Interviewer: The target is the bacterial ThiamineS protein: MKVTVPIPVRKVYEIKGPKRVQEILDELGLPYESVIVIYEKRLLTPDARVPDDAEIEVRPAISGGSGGTGGTA

The starting antibody Fv, with heavy (HC) and light (LC) chains each numbered sequentially, is: VH: QVQLVQSGAEVKKPGSSVKVSCKASGDSINNYLISWVRQAPGQGLEWMGGIIPINGITNYAPKFQDTVTITADKSTNTVYMEMRSLRSEDTAVYYCASGKLGTLRHGAFDPWGQGTLVTVSS VL: QSALTQPASVSGSPGQSITISCTGTSSDPGLLDYLSWYQQHPGKAPKLMIFDVSKRPSGVSNRFSGSKSGNTASLTISGLQVEDEADYYCSSFDITTLRSVFGGGTKLTVL

Predicted structure:
């Protein structure tokens, strides 16, 4: 499978599948809490299986929660 | 088929806070993006924010970023929306709604909770 | 102001077809990639009518169809019925920010 990590610097990995999303992230050293995984317009969960012929994107998760006491504007 | 049942109506004073619950049944909240959407009387739908409970990722509309906190309790299969520093203009019906992860519906809202009326008056 | 613009109202007669537009106000090329449509009757929660621009959930009449062209998505209701009188909202989802936005809504009157 082809795994693209577009940010901060675009990297492309080839990983032998099929594999679960969590296995792919472990191989890349990425915690699942820090990323979103996109396959054919779908957000994948960690337990989703990715076929060997897939092209997927792994992006940093954008968490827009309050940044502390009193929050931000 | 997931079903969403929300907590009952609330009457609050300005400056107080409210915490609305959204209990899921029939499936785990870990399979969903859960969003909160409000509707003031006679007004349109306004997306407030959402949570992906399986990885804890939250995101908020900028307008609500400082006053709204969305959390999930996986052990009770429940999502919460807390709004602080309530004003009279925060009087609205508050909906939770879900989109199933791993599908083309993850960015859509189906199903919806029944809505929770929050009235803010002095 | 919403990134999605809808007409405030549209009207039609029973048996006719009508179209409700939803136009992106930003130059974001992906704004309409995850577009959905909702029907809301007074006092009720919204109901999903169309997702992914043109897909219909099970249980939604095939009188409802969705499309897009350029920066405008459209909901078309054929064979208009009195019960179709409701408010209709478009919504877009940004998969990279996980944010959603609703259009301002359109009141459909069936005359």
């Amino acid at each position: 499978m082809k795994v693209t990590v577009p940010i901060p610097v675009r990297k492309v990995y080839e990983i032998k599948g099929p594999k679960r999303v969590q296995e792919i992230l472990d191989e890349l050293g990425l915690p699942y809490e820090s990323v979103i995984v996109i396959y054919e317009k779908r957000l994948l969960t960690p337990d989703a299986r990715v076929p060997d012929d897939a092209e997927i994107e792994v992006r940093p998760a954008i968490s827009g929660g309050s940044g502390g006491t009193g929050g931000t504007a | 088929q997931v079903q969403l049942v929300q907590s009952g109506a609330e009457v609050k004073k300005p400056g107080s806070s409210v915490k609305v619950s959204c209990k899921a049944s029939g499936d785990s909240i870990n399979n969903y993006l859960i969003s909160w959407v409000r509707q003031a009387p006679g007004q349109g739908l306004e997306w407030m924010g959402g949570i992906i409970p399986i990885n804890g990722i939250t995101n908020y509309a900028p307008k609500f970023q400082d006053t709204v906190t969305i959390t999930a309790d996986k052990s009770t299969n429940t999502v919460y929306m807390e709004m602080r520093s309530l004003r009279s203009e925060d009087t609205a019906v508050y909906y939770c709604a879900s989109g199933k992860l791993g599908t083309l519906r993850h960015g859509a809202f189906d199903p919806w909770g029944q809505g929770t009326l929050v009235t803010v008056s002095s | 102001q919403s990134a999605l613009t809808q007409p405030a109202s549209v009207s039609g007669s029973p048996g006719q077809s009508i179209t409700i537009s939803c136009t992106g106000t930003s130059s974001d090329p992906g704004l309409l990639d995850y577009l959905s449509w909702y029907q809301q009757h007074p006092g009720k929660a919204p109901k999903l009518m169309i997702f992914d621009v043109s897909k219909r959930p099970s249980g939604v009449s095939n009188r409802f169809s969705g499309s897009k062209s350029g920066n405008t998505a459209s909901l078309t209701i054929s064979g208009l019925q009195v019960e179709d009188e409701a408010d209709y909202y478009c919504s877009s989802f940004d998969i990279t920010t996980l944010r959603s936005v609703f259009g301002g809504g359109t009141k459909l009157t069936v005359l």

Designer: All the structures and outcomes here are computed, not measured.

Interviewer: The first round changes I to L at HC position 57, which rests against target A61. Is the variant expected to keep, gain or lose binding?

Designer: Likely to keep it. Leucine still meets A61 and adds target S63, but the similar side chains seem interchangeable. The starting design remains the current lead.

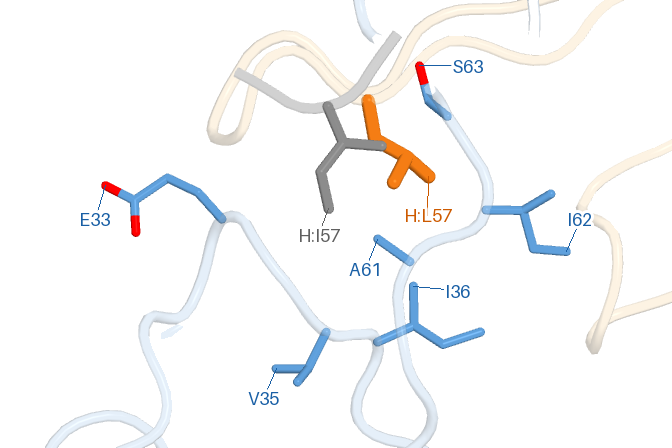
I to L at HC position 57 near target A61 and S63, with the old side chain gray, the new one orange and target residues blue. Only one of the repeated predictions is pictured each time, with dashes for its possible hydrogen bonds; the discussion ignores those that don't recur across predictions.

Interviewer: HC L101 lies against target L43 and T45. In which direction does L to E at position 101 push binding?

Designer: Sharply downward, in the prediction, so we keep leucine. No reliable pose emerges. Burying a charge against that largely nonpolar patch is probably costly.

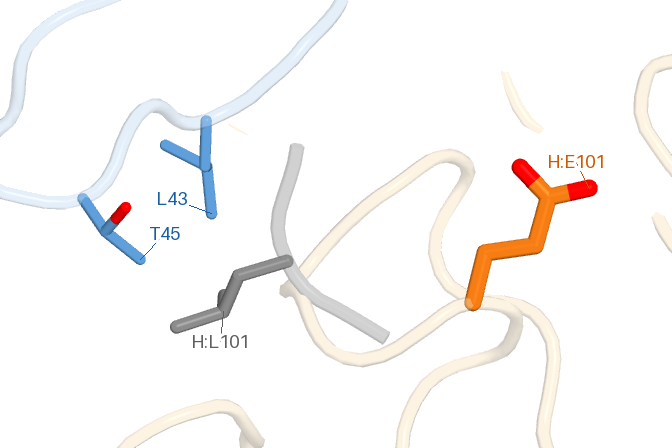
L to E at HC position 101, overlaid on the earlier design's pose beside target L43 and T45.

Interviewer: HC H106 touches target R42 and L43. What is your best estimate for H to F at position 106?

Designer: It strengthens binding, by this estimate, and becomes the current lead. Phenylalanine keeps both neighbours, although LC I95 and L98 lose contact with L43. A less polar ring may better suit that leucine and the arginine's hydrocarbon stem.

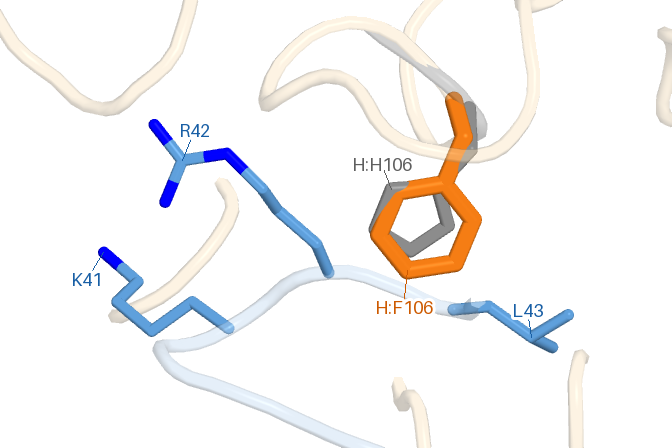
H to F at HC position 106, with target K41, R42 and L43.

Interviewer: HC L104 sits against target K41 and R42. Is L to K at position 104 enhancing, neutral or detrimental?

Designer: Detrimental to predicted affinity, so it is dropped. Lysine touches only R42, and HC L101 loses target L43, though LC I95 reaches K41. Lost packing may matter, as may adding a positive charge beside two others.

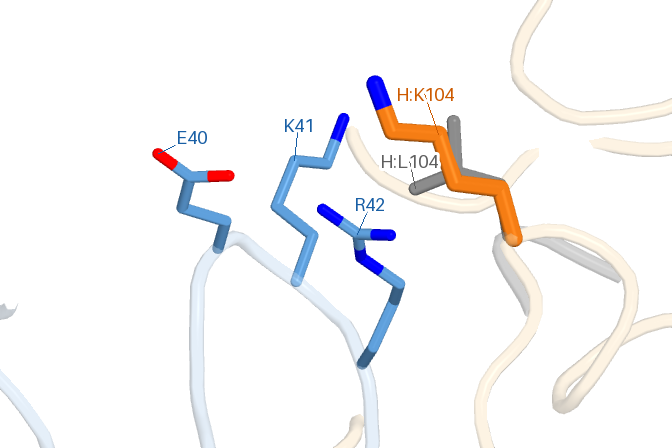
L to K at HC position 104, with target E40, K41 and R42.

Interviewer: This round pairs R to E at HC position 105, which has no lasting target contact, with T to N at LC position 96, which touches target R59. What is expected?

Designer: A likely gain in binding, and both mutations enter the current lead. N96 hydrogen-bonds to R59, while E105 still has no stable partner. The bond could help, as could less positive charge near this basic surface, but the effects cannot be separated.

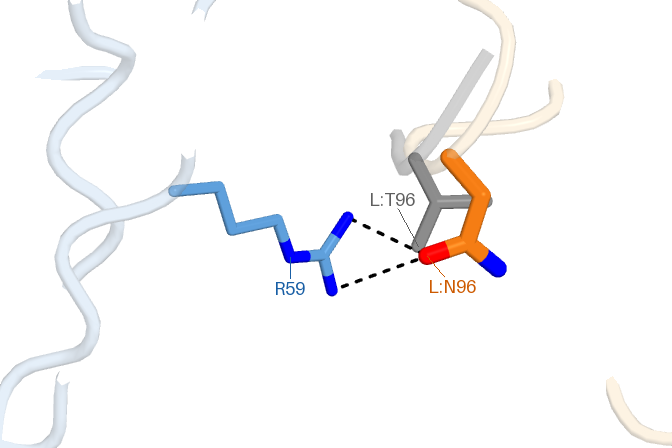
T to N at LC position 96, with target R59.

Interviewer: Next come N to Q at HC position 59, which grazes target I62 and S63, and Y to K at LC position 34, which packs against target K41 and hydrogen-bonds to its backbone. Which way does binding move?

Designer: Steeply downward in the model, and neither is kept. Q59 has no consistent contact and K34 only brushes K41. The pose moves, and HC L104, HC F106 and LC D33 all lose contacts to target K41 or R42. Losing the tyrosine is a plausible cause, but either mutation could contribute.

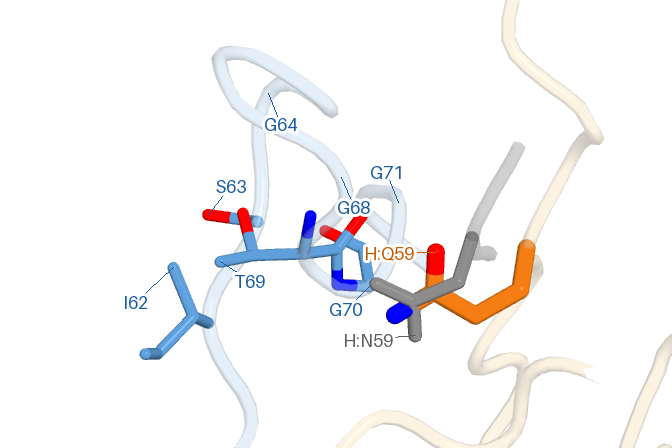
N to Q at HC position 59, with target I62, S63 and G64.

Interviewer: HC F106 covers target R42 and L43. Does F to M at position 106 strengthen, weaken or preserve binding?

Designer: Weakens it, by this estimate, so phenylalanine stays. Methionine holds L43 but lets go of R42. Together with the histidine result, that suggests this site prefers a side chain both flat and nonpolar.

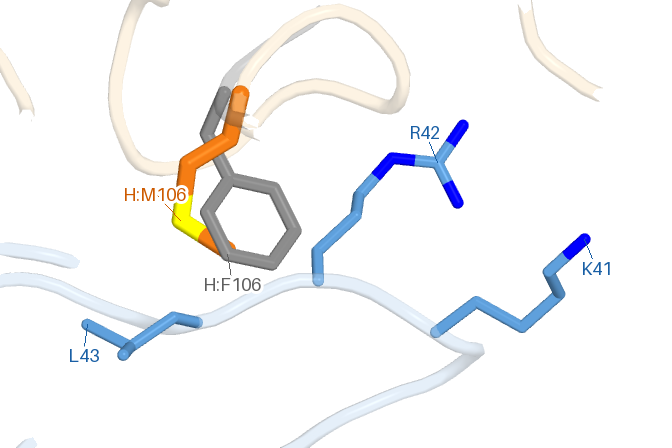
F to M at HC position 106, with target K41, R42 and L43.

Interviewer: LC I95 contacts target I38, and its backbone hydrogen-bonds to target R59. How would you classify I to Y at position 95?

Designer: Strongly detrimental, as computed, and not carried forward. Tyrosine keeps I38, loses the R59 bond and reaches target K41, bonding to its backbone. The binder shifts and LC Y34 loses its hold on K41, so the larger ring seems to displace an existing partner.

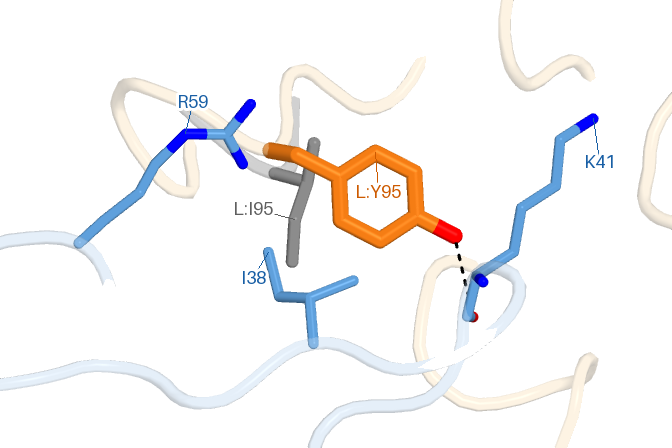
I to Y at LC position 95, with target I38, K41 and R59.

Interviewer: Back at HC L104, beside target K41 and R42, should L to F at position 104 keep, gain or lose binding?

Designer: It is likely to lose a great deal, so leucine remains. Like lysine, phenylalanine touches only R42. Being hydrophobic is apparently not enough, and leucine's branched shape may be what lets it meet both residues.

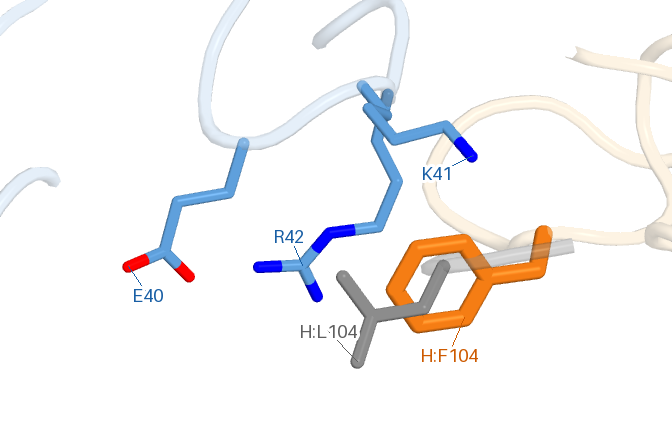
L to F at HC position 104, with target E40, K41 and R42.

Interviewer: LC D52 forms a salt bridge with target K41. Where does D to E at position 52 send binding?

Designer: Far downward, by prediction, and we keep aspartate. Glutamate finds no steady partner. LC D33 takes over the salt bridge but loses its backbone hydrogen bond to K41, and HC N55 loses target Y32. The charge is unchanged, so the longer, flexible acid may simply fit poorly.

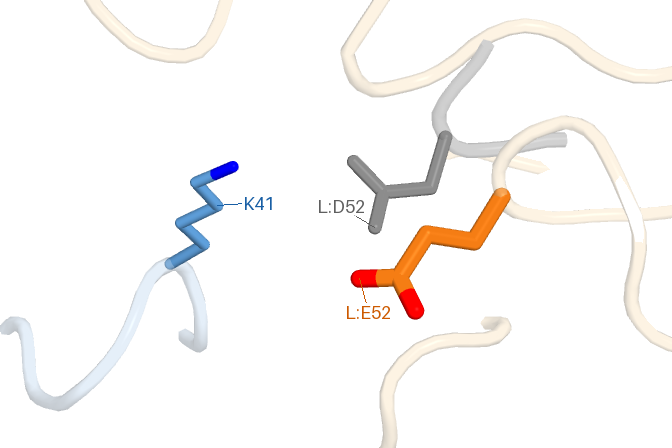
D to E at LC position 52, with target K41.

Interviewer: LC Y34 lies along target K41 and bonds to its backbone. What do you estimate for Y to D at position 34?

Designer: Much weaker binding, by this estimate, so tyrosine stays. Aspartate makes no lasting contact, the pose changes, and HC F106 loses target R42. An acid near lysine sounds attractive, but it probably cannot replace the ring's reach and packing.

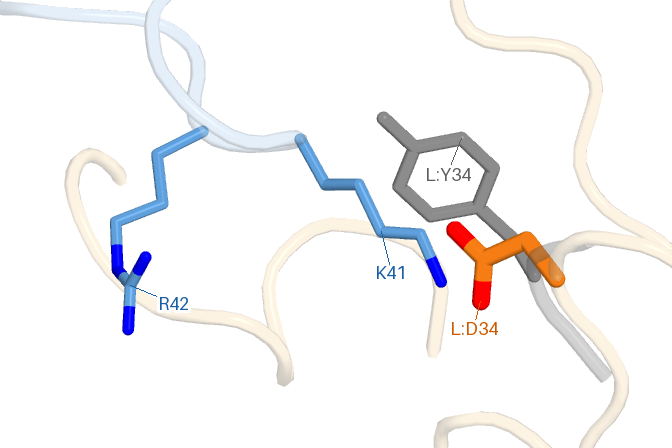
Y to D at LC position 34, with target K41 and R42.

Interviewer: Now take T to L at HC position 58, which hydrogen-bonds to target S63 and G64, together with D to F at LC position 52, the salt-bridge partner of target K41. Enhancing, neutral or detrimental?

Designer: Neutral in the model, leaving the current lead unchanged. L58 retains only its backbone bond to S63. F52 packs against K41, while LC D33 again trades its backbone bond for the salt bridge. Ring packing might provide compensation that glutamate could not, though the pairing leaves that uncertain.

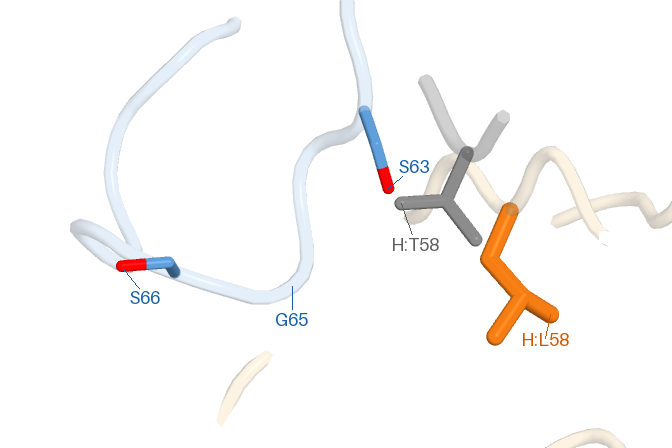
T to L at HC position 58, with target S63, G65 and S66.

Interviewer: What is expected from L to E at HC position 104, where leucine spans target K41 and R42?

Designer: Likely a large loss of binding, so it is set aside. Glutamate packs against R42 and forms a salt bridge with it, but misses K41, and LC Y34 loses its bond to the K41 backbone. All three replacements give up K41, which suggests that this packing matters more than matching charges.

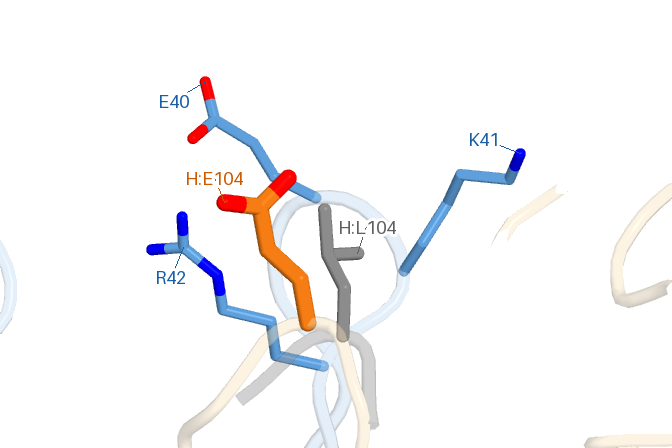
L to E at HC position 104, with target E40, K41 and R42.

Interviewer: HC T58 bonds to target S63 through side chain and backbone, and to G64 through backbone. In which direction does T to F at position 58 push binding?

Designer: Nowhere; predicted binding stays about level, and we keep threonine. The side-chain bond disappears, but both backbone bonds survive, so the main chain probably does the work here.

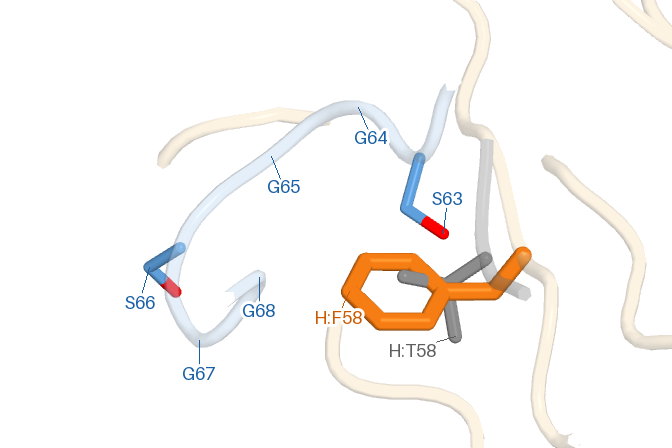
T to F at HC position 58, with target S63, G64 and G65.

Interviewer: HC G102 makes a backbone-to-backbone hydrogen bond with target L43. What is your estimate for G to N at position 102?

Designer: It strengthens binding, by this estimate, and joins the current lead. Asparagine preserves that bond, packs against target L44 and T45, and hydrogen-bonds to both the backbone and side chain of T45. It appears to fill unused space with a well-placed amide.

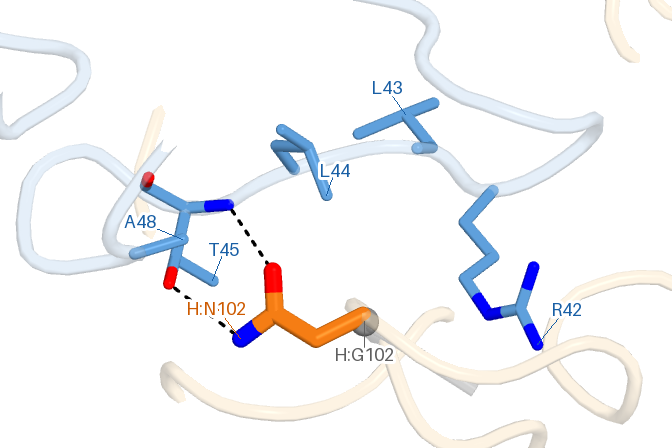
G to N at HC position 102, with target L43, L44 and T45.

Interviewer: Which design comes out best overall?

Designer: The one with G to N at position 102, R to E at position 105 and H to F at position 106 in HC, plus T to N at position 96 in LC. It is predicted to bind far better than the start, with a confidently modelled interface: VH: QVQLVQSGAEVKKPGSSVKVSCKASGDSINNYLISWVRQAPGQGLEWMGGIIPINGITNYAPKFQDTVTITADKSTNTVYMEMRSLRSEDTAVYYCASGKLNTLEFGAFDPWGQGTLVTVSS VL: QSALTQPASVSGSPGQSITISCTGTSSDPGLLDYLSWYQQHPGKAPKLMIFDVSKRPSGVSNRFSGSKSGNTASLTISGLQVEDEADYYCSSFDINTLRSVFGGGTKLTVL

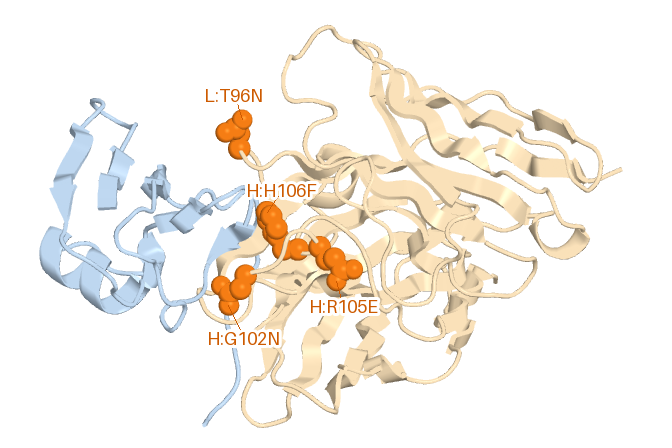
The whole final complex, with the target pale blue, the binder pale orange and side chains that differ from the start as orange spheres.

Interviewer: What does this target want from a binder?

Designer: The predictions favor a close fit along target K41 to T45. On HC, that means leucines at 101 and 104, an amide at 102 and a nonpolar aromatic ring at 106. On LC, they favor tyrosine at 34 and aspartate at 52 around target K41, although phenylalanine at 52 is tolerated in one pairing. LC I95 suits target I38, and LC N96 bonding to target R59 is favored together with HC E105. HC 57 and 58 accept the substitutions tried, with 58 holding target S63 through its backbone.

They argue against charges replacing the packing residues at HC 101, HC 104 and LC 34, bulky rings at HC 104 or LC 95, and a longer acid at LC 52.